# Mutating a nanobody against a DUF3107 family protein

The target is a DUF3107 family protein from Actinomycetes bacterium: MATKKSAETSRIEIRVSVTDSAREIVLESDTTRDEIIAAMNVAMNENSPLILTDHRGRQVIIPASKIGFVEITPPTERKVGFATL

The starting binder is a nanobody, numbered sequentially along its chain: QVQLVESGGGSVQPGGSLRLSCVVSGYTSSIFFIGWFRQVPGKGLEWVSGIFTSDDSPYYADSVKGRFTISQDNAKNTVYLQMNSLKPEDTAMYYCAAIPKRGKVTAYFDYWGKGTQVTVSS

In silico complex, binder last:
């Protein structure tokens, strides 16, 4: 299975907790861990919203004050790792 | 390059209305998201509202939801912020800012206007 390009284009899972909510925002996006970390730093330091686009083109905007934590799951831990789908 | 010019600020009494405009010029690339921020002296920037230019999807901070309406007129390269039911707490310098078309995650606004003052007082 010579799929050298698949690993670099694989979607990552981003899980964002929102303050004052028991639910988490979970989305898959064609981006990198470094870009997420850079965007988080900007959001926190400049009090600007975090803007995420998932792999389907859906857009999510999260005000900096509502971000609890962000969890990044790399491609090797795909969505089929557990039977909670 | 890309320039953003705000206008429409001024002084009003509580309960009044103002409409801010943000004119985008030097439009050499797709603008992905346009937002409004405000700043009270001695405090940090506060994001107020924003709009995705592709589908006109508007978003608002909780502090202004229901009172402010963001919209755009692509023919005029202009984004508007209609501010109704203004309160003294809305007094601030209002800035328009824009994100060019970039990757899937961002919080960085590349382009900023110089601001327009809004003052709400008796």
């Amino acid at each position: 299975m010579a799929t050298k390009k698949s690993a670099e284009t694989s979607r990552i899972e981003i899980r964002v907790s929102v303050t004052d909510s028991a639910r988490e925002i979970v989305l898959e996006s064609d981006t990198t861990r470094d870009e997420i970390i850079a965007a988080m730093n900007v959001a926190m330091n400049e009090n600007s919203p975090l803007i995420l686009t998932d792999h389907r083109g859906r857009q999510v905007i999260i005000p900096a004050s509502k971000i609890g934590f962000v969890e990044i799951t790399p491609p090797t831990e795909r969505k089929v790792g557990f039977a909670t789908l | 390059q890309v320039q953003l010019v705000e206008s429409g600020g001024g002084s009003v009494q509580p309960g009044g209305s103002l409409r801010l405009s943000c004119v985008v010029s030097g439009y050499t690339s797709s603008i992905f998201f346009i937002g409004w921020f405000r700043q009270v002296p001695g405090k940090g920037l506060e994001w107020v509202s924003g709009i995705f230019t592709s589908d006109d999807s508007p978003y608002y901070a909780d502090s202004v939801k229901g009172r402010f309406t963001i919209s755009q007129d692509n023919a005029k390269n202009t984004v508007y912020l209609q501010m109704n039911s203004l309160k003294p707490e809305d007094t601030a310098m209002y800035y328009c800012a824009a994100i060019p078309k970039r990757g899937k995650v961002t919080a960085y606004f590349d382009y900023w206007g110089k601001g327009t003052q809004v003052t709400v007082s008796s």

Every structure and binding outcome here is a computed prediction, not a measurement.

Variant 1. Does S to R at position 57, in CDR2, impair binding to the target? Prediction: No, binding is left about the same. S57 has no steady contact, whereas arginine hydrogen-bonds to target Q59, including its backbone. Meanwhile, binder K104 stops packing against target D30. The starting design remains the incumbent, meaning the best design so far.

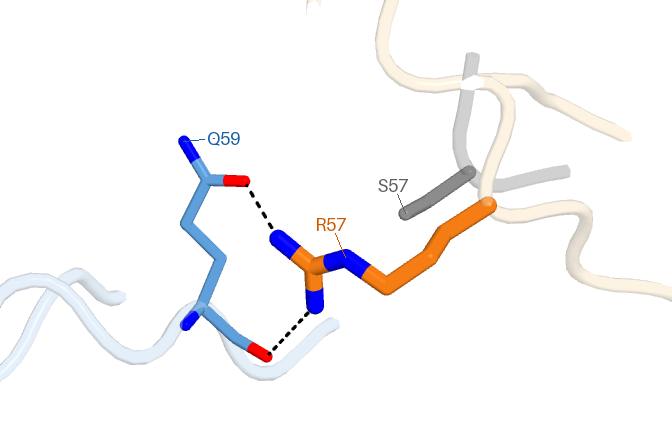
S to R at position 57 beside target Q59, with the old side chain gray, the new one orange and target residues blue. In every panel, a dashed line is a polar contact in that particular model; some don't hold up in repeat predictions, and the text doesn't count them.

Variant 2. Following K to E at position 104, in CDR3, how does the binder compare with the incumbent? Prediction: It binds far worse. K104 lies against target D30 and T31 and pairs backbone to backbone with target T53. Glutamate gives no reliable pose. A negative charge near D30 may be hard to accommodate in this version of the loop, and the mutation is dropped.

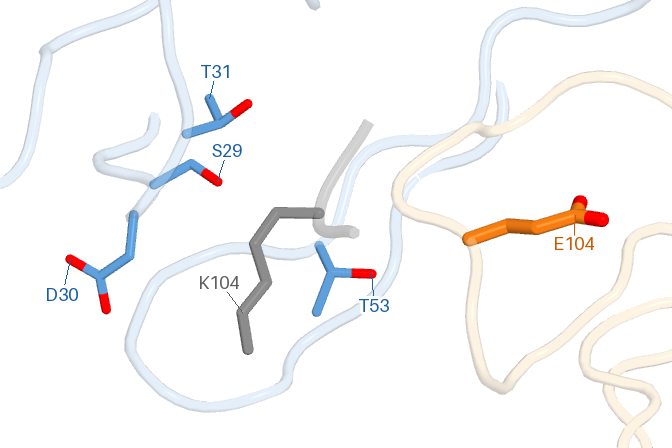
K to E at position 104, overlaid on the earlier pose, with target S29, D30, T31 and T53.

Variant 3. Is the interaction likely to be reinforced by F to V at position 109, in CDR3? Prediction: No, it is likely to be severely undermined. F109 rests on P49 in a target loop, and aromatic rings pack well against proline. With valine, the binder cannot be placed confidently, perhaps because the short side chain cannot fill that space. F109 stays.

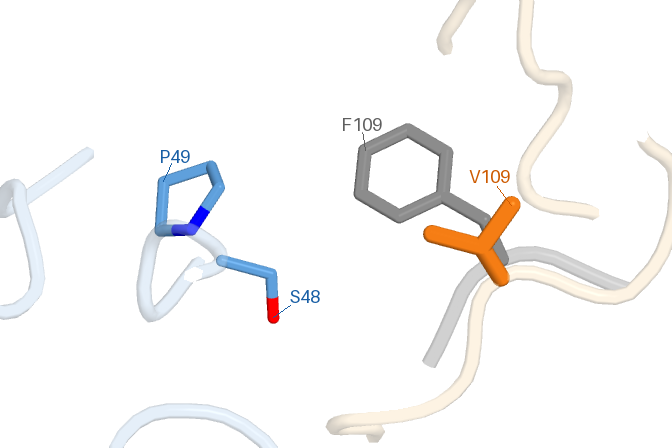
F to V at position 109, overlaid on the earlier pose, with target S48 and P49.

Variant 4. Does the variant with Y to R at position 108, in CDR3, outperform the incumbent? Prediction: Yes, by a wide margin. Tyrosine only grazes V42 on a target helix, while arginine packs against it, and binder F109 gains contact with target S48. The flexible arginine may settle against the helix more easily than a rigid ring. This variant becomes the incumbent.

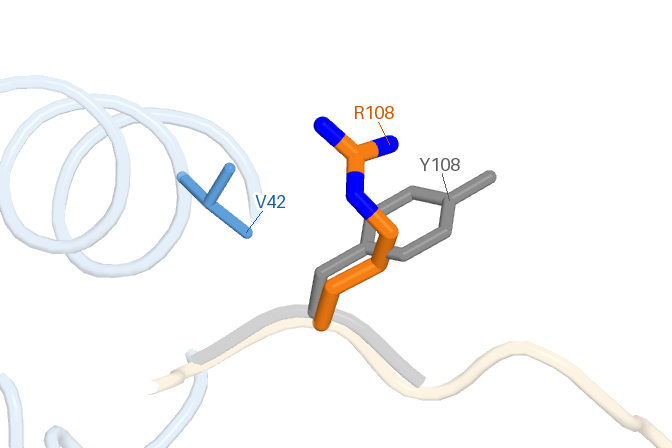
Y to R at position 108 beside target V42.

Variant 5. How would binding shift if this incumbent took on K to E at position 104? Prediction: It would likely weaken sharply. Here K104 forms a salt bridge with target D30, in addition to its packing and its backbone bond to target T53. Glutamate cannot make that bridge, and no dependable pose emerges. R108 alone does not make the charge reversal tolerable, so K104 stays.

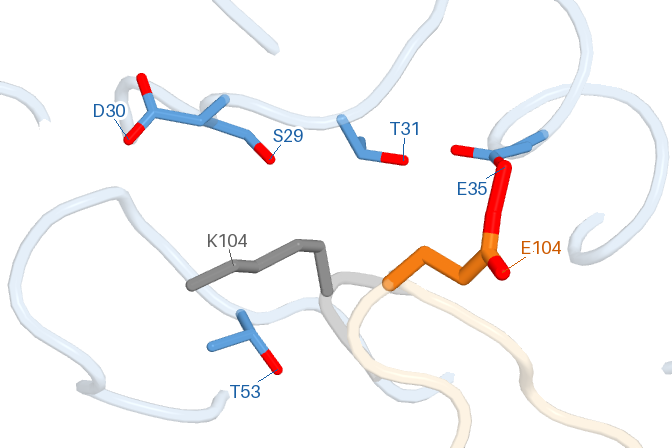
K to E at position 104 with target S29, D30, T31, E35 and T53.

Variant 6. What is the expected outcome of G to H at position 103, in CDR3? Prediction: Binding is likely improved. Both residues hydrogen-bond to target T53 through their backbone, so the contacts do not explain the gain. Replacing glycine may restrict the loop to a more useful shape. The new incumbent carries H103 and R108.

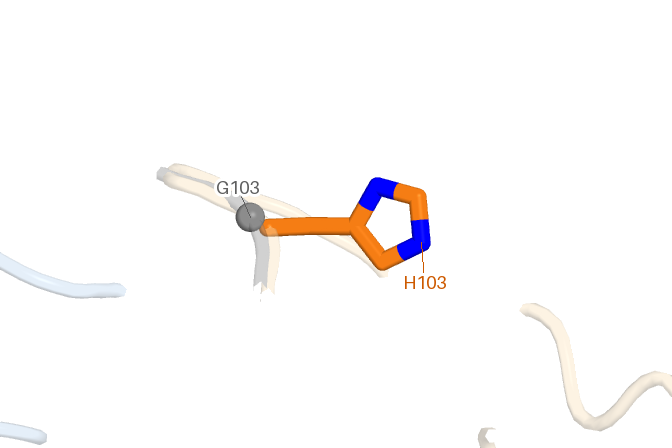
G to H at position 103, with no target residue near enough to be drawn.

Variant 7. Does Y to L at position 59, in CDR2, impair binding? Prediction: Yes, severely. Leucine still touches I61 on a target strand, as tyrosine does, but binder F52 loses its contact with I61 and binder F109 loses target S48. A broad ring here may support the surrounding packing. The mutation is dropped.

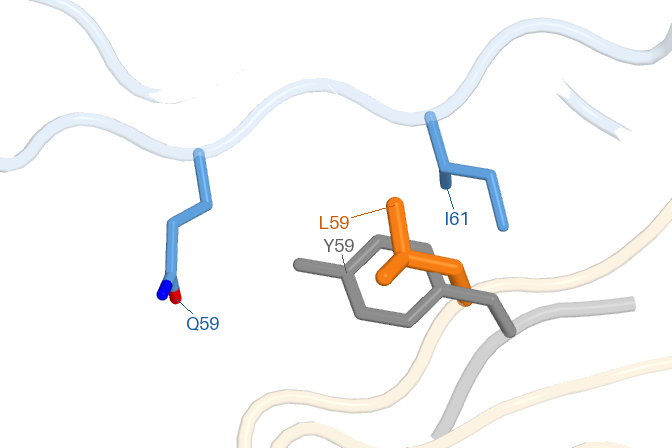
Y to L at position 59 with target Q59 and I61.

Variant 8. Following F to L at position 33, in CDR1, how does the binder compare with the incumbent? Prediction: It binds comparably. Leucine covers target I51 and I61 as phenylalanine does, suggesting that a moderately sized hydrophobic group suffices. Binder T106 and F109 pick up target I51, and binder Y59 bonds to the backbone of target Q59, while F109 loses target S48. The incumbent keeps F33.

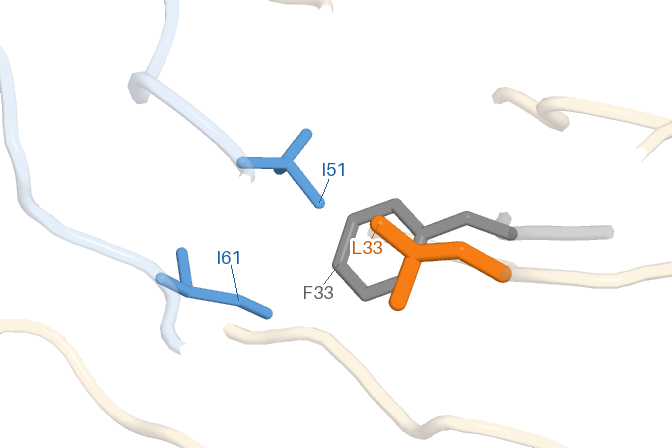
F to L at position 33 with target I51 and I61.

Variant 9. Is the interaction likely to be reinforced by F to Y at position 109? Prediction: No, it is likely to be greatly weakened. Phenylalanine sits against target S48 and P49, but tyrosine only brushes them. The added hydroxyl may displace the ring. Together with the valine result, this suggests a closely fitted site, and F109 is retained.

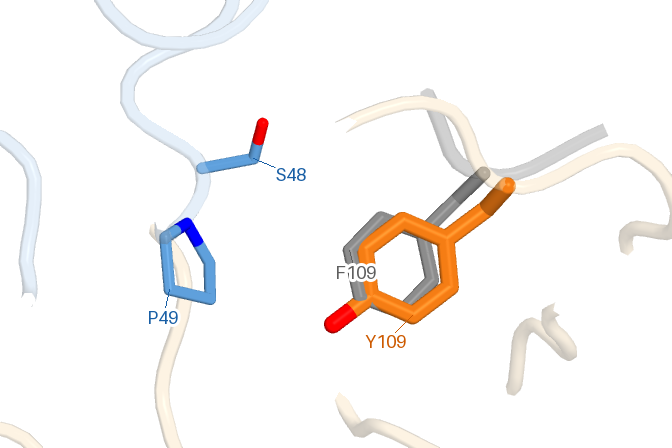
F to Y at position 109 with target S48 and P49.

Variant 10. Does the variant with T to I at position 106, in CDR3, outperform the incumbent? Prediction: No, it falls far short. T106 pairs with target I51 through a backbone hydrogen bond, and isoleucine leaves the pose uncertain. Both side chains are beta-branched, so the extra bulk or the missing hydroxyl may be responsible. T106 stays.

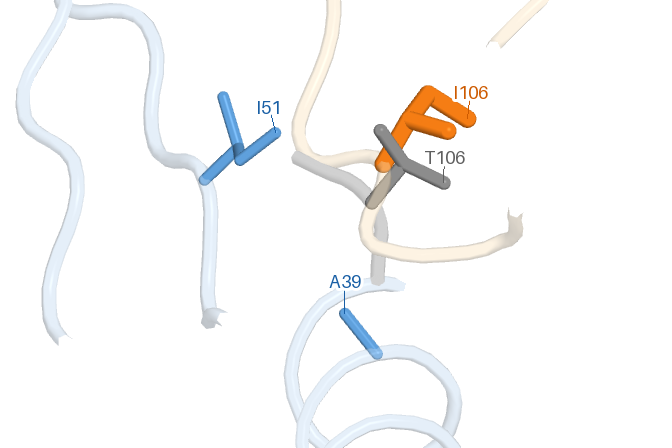
T to I at position 106 with target A39 and I51.

Variant 11. How would binding shift if the binder took on T to H at position 106? Prediction: It would likely weaken greatly. The backbone bond to target I51 survives. Binder A107 gains target A39 and binder R108 forms a salt bridge with target E46, but binder V105 loses target T31. The ring may push the loop out of position despite the added contacts. The mutation is dropped.

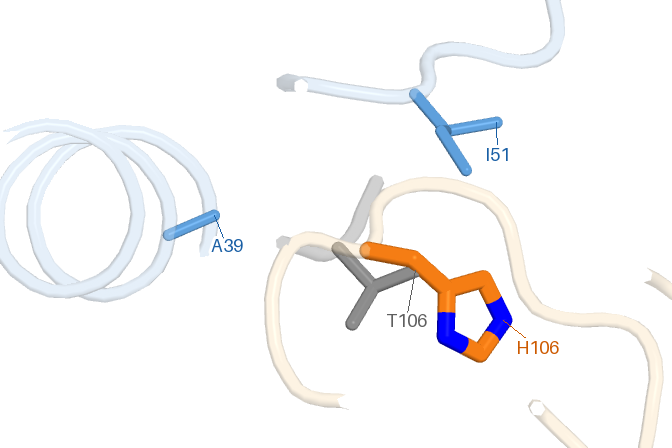
T to H at position 106 with target A39 and I51.

Variant 12. What is the expected outcome of Y to W at position 59? Prediction: Binding is likely comparable to the incumbent's. Tryptophan keeps the contact with target I61 and also reaches target V60. Set beside leucine, this suggests that an aromatic ring matters here, while a larger one adds little. Y59 remains.

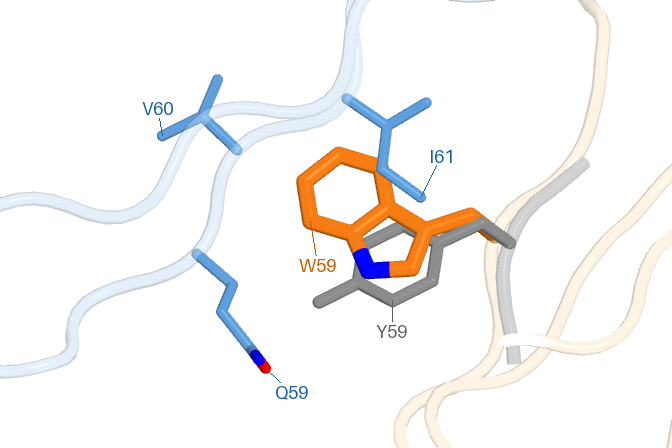
Y to W at position 59 with target Q59, V60 and I61.

Variant 13. Does A to R at position 107, in CDR3, impair binding? Prediction: Yes, heavily. A107 tucks against V42 and A43 of the target helix while its backbone bonds to target S48. Arginine yields no trustworthy pose, probably because a long, charged side chain does not fit this small nonpolar site. A107 stays.

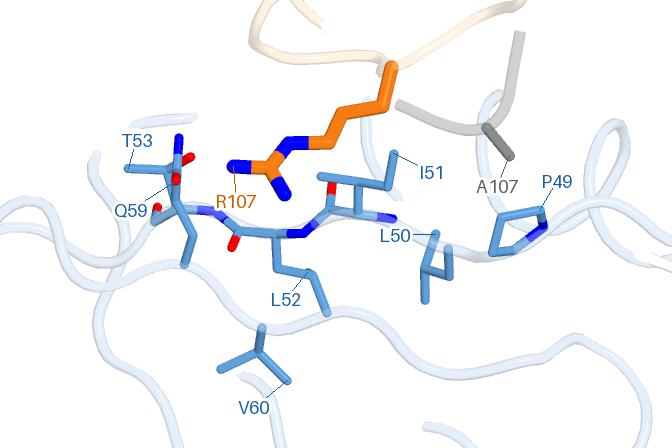
A to R at position 107, overlaid on the earlier pose, with target P49 through T53, Q59 and V60.

Variant 14. Following A to M at position 107, how does the binder compare with the incumbent? Prediction: It binds far worse. Methionine is nonpolar, like the target V42 and A43 that alanine touches, yet it too gives no reliable pose. Size therefore seems a likelier limit than charge, and the mutation is dropped.

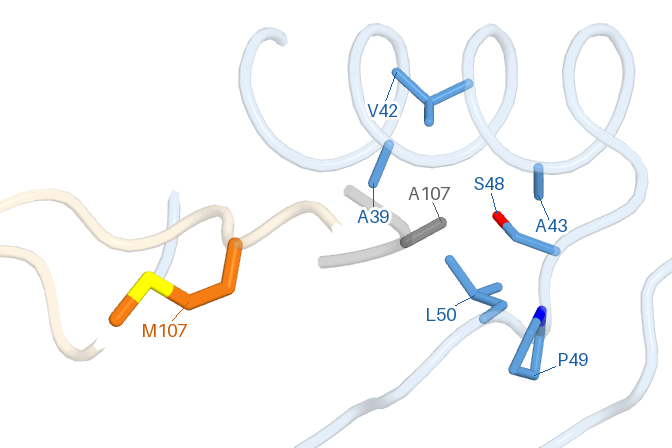
A to M at position 107, overlaid on the earlier pose, with target A39, V42, A43, S48, P49 and L50.

Variant 15. Is the interaction likely to be reinforced by V to T at position 105, in CDR3? Prediction: No, it is likely to be badly undermined. V105 nestles among target T31, E35, I36 and L52, and with threonine the placement becomes uncertain. The two side chains are similar in shape, which points to the cost of burying a hydroxyl beside I36 and L52. V105 stays.

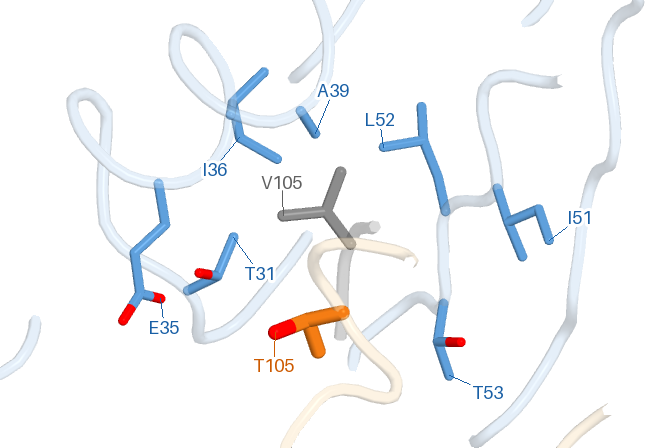
V to T at position 105 with target T31, E35, I36, A39, I51, L52 and T53.

Variant 16. Does the variant with K to E at position 104 outperform the present incumbent? Prediction: Yes, it binds better. The salt bridge to target D30 and the packing on T31 go, but glutamate packs against target S29 and hydrogen-bonds to it and to the D30 backbone. The backbone pairing with target T53 holds. Binder F52 gains T53, and binder D55 and S57 bond to target Q59, while binder V105 loses target E35 and binder F109 loses target S48. The only sequence difference from variant 5 is H103, which may shape the loop so that glutamate finds these partners. This variant becomes the incumbent.

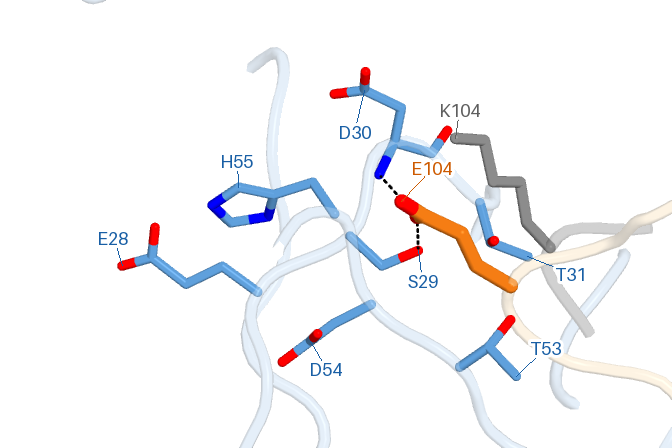
K to E at position 104 with target E28 through T31, T53, D54 and H55.

Variant 17. How would binding shift if the binder took on T to Q at position 106? Prediction: It would likely weaken sharply. The backbone bond to target I51 persists, and binder V105, A107 and F109 gain target E35, A39 and S48, respectively. However, binder F52 loses target T53, and binder D55 and S57 lose their bonds to target Q59. As with isoleucine and histidine, a side chain larger than threonine seems to disturb the fit. T106 stays.

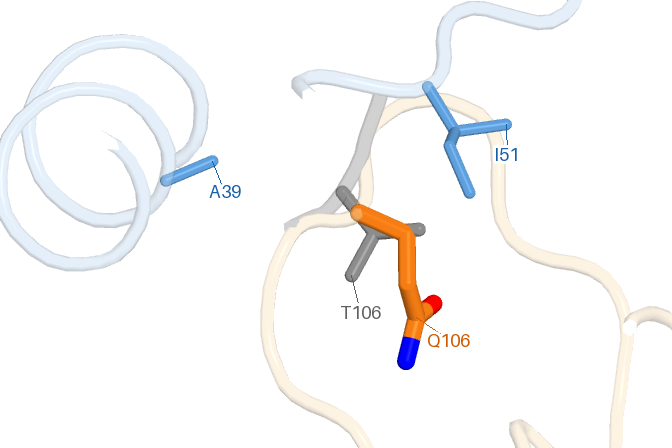
T to Q at position 106 with target A39 and I51.

Variant 18. What is the expected outcome of F to W at position 33? Prediction: Binding is likely to be severely impaired. F33 lies across target I51 and I61, and tryptophan produces no confident placement. Since leucine is tolerated, the double ring is probably too large. The mutation is dropped.

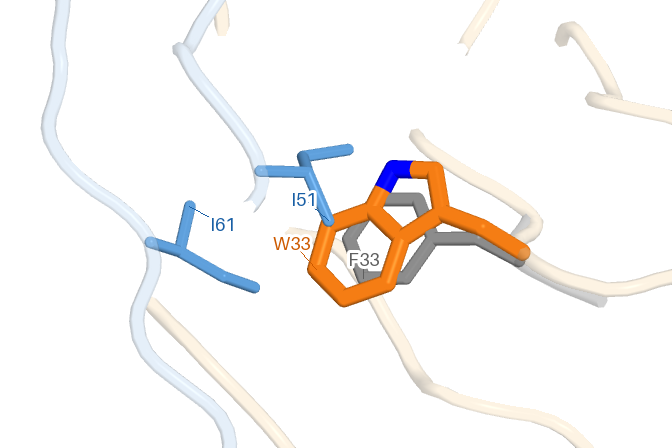
F to W at position 33, overlaid on the earlier pose, with target I51 and I61.

The best design is variant 16, which carries G to H at position 103, K to E at position 104 and Y to R at position 108. Its modelled interface is confident, and it is predicted to bind far better than the starting design.

Its sequence is: QVQLVESGGGSVQPGGSLRLSCVVSGYTSSIFFIGWFRQVPGKGLEWVSGIFTSDDSPYYADSVKGRFTISQDNAKNTVYLQMNSLKPEDTAMYYCAAIPKRHEVTARFDYWGKGTQVTVSS

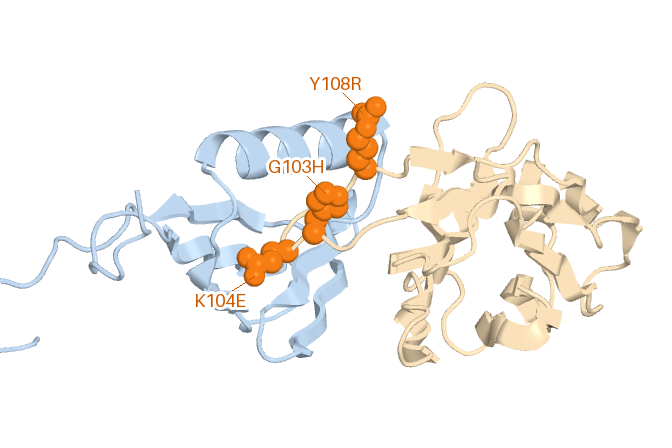
The whole final complex, with the target pale blue, the binder pale orange and the side chains that differ from the start as orange spheres.

For this target, the predictions favor a closely fitted CDR3 whose backbone pairs with target I51 and T53. That loop needs a nonpolar V105 against target I36 and L52, a compact T106, a tiny A107 against the helix, and F109 on target P49. Arginine is preferred to tyrosine at binder position 108, although it has no steady contact in the final model. Histidine is preferred to glycine at 103, and glutamate at 104 is favored only with H103 present.

Outside CDR3, the predictions favor hydrophobic cover for target I51 and I61, with phenylalanine or leucine at binder position 33 and tyrosine or tryptophan at 59. Binder F37, W47 and F52 also pack against the target, and binder D62 forms a salt bridge with target K66, but these positions are untested. The changes to avoid are extra bulk at binder positions 33, 106 and 107, an added hydroxyl at 105 or 109, and loss of the ring at 59 or 109.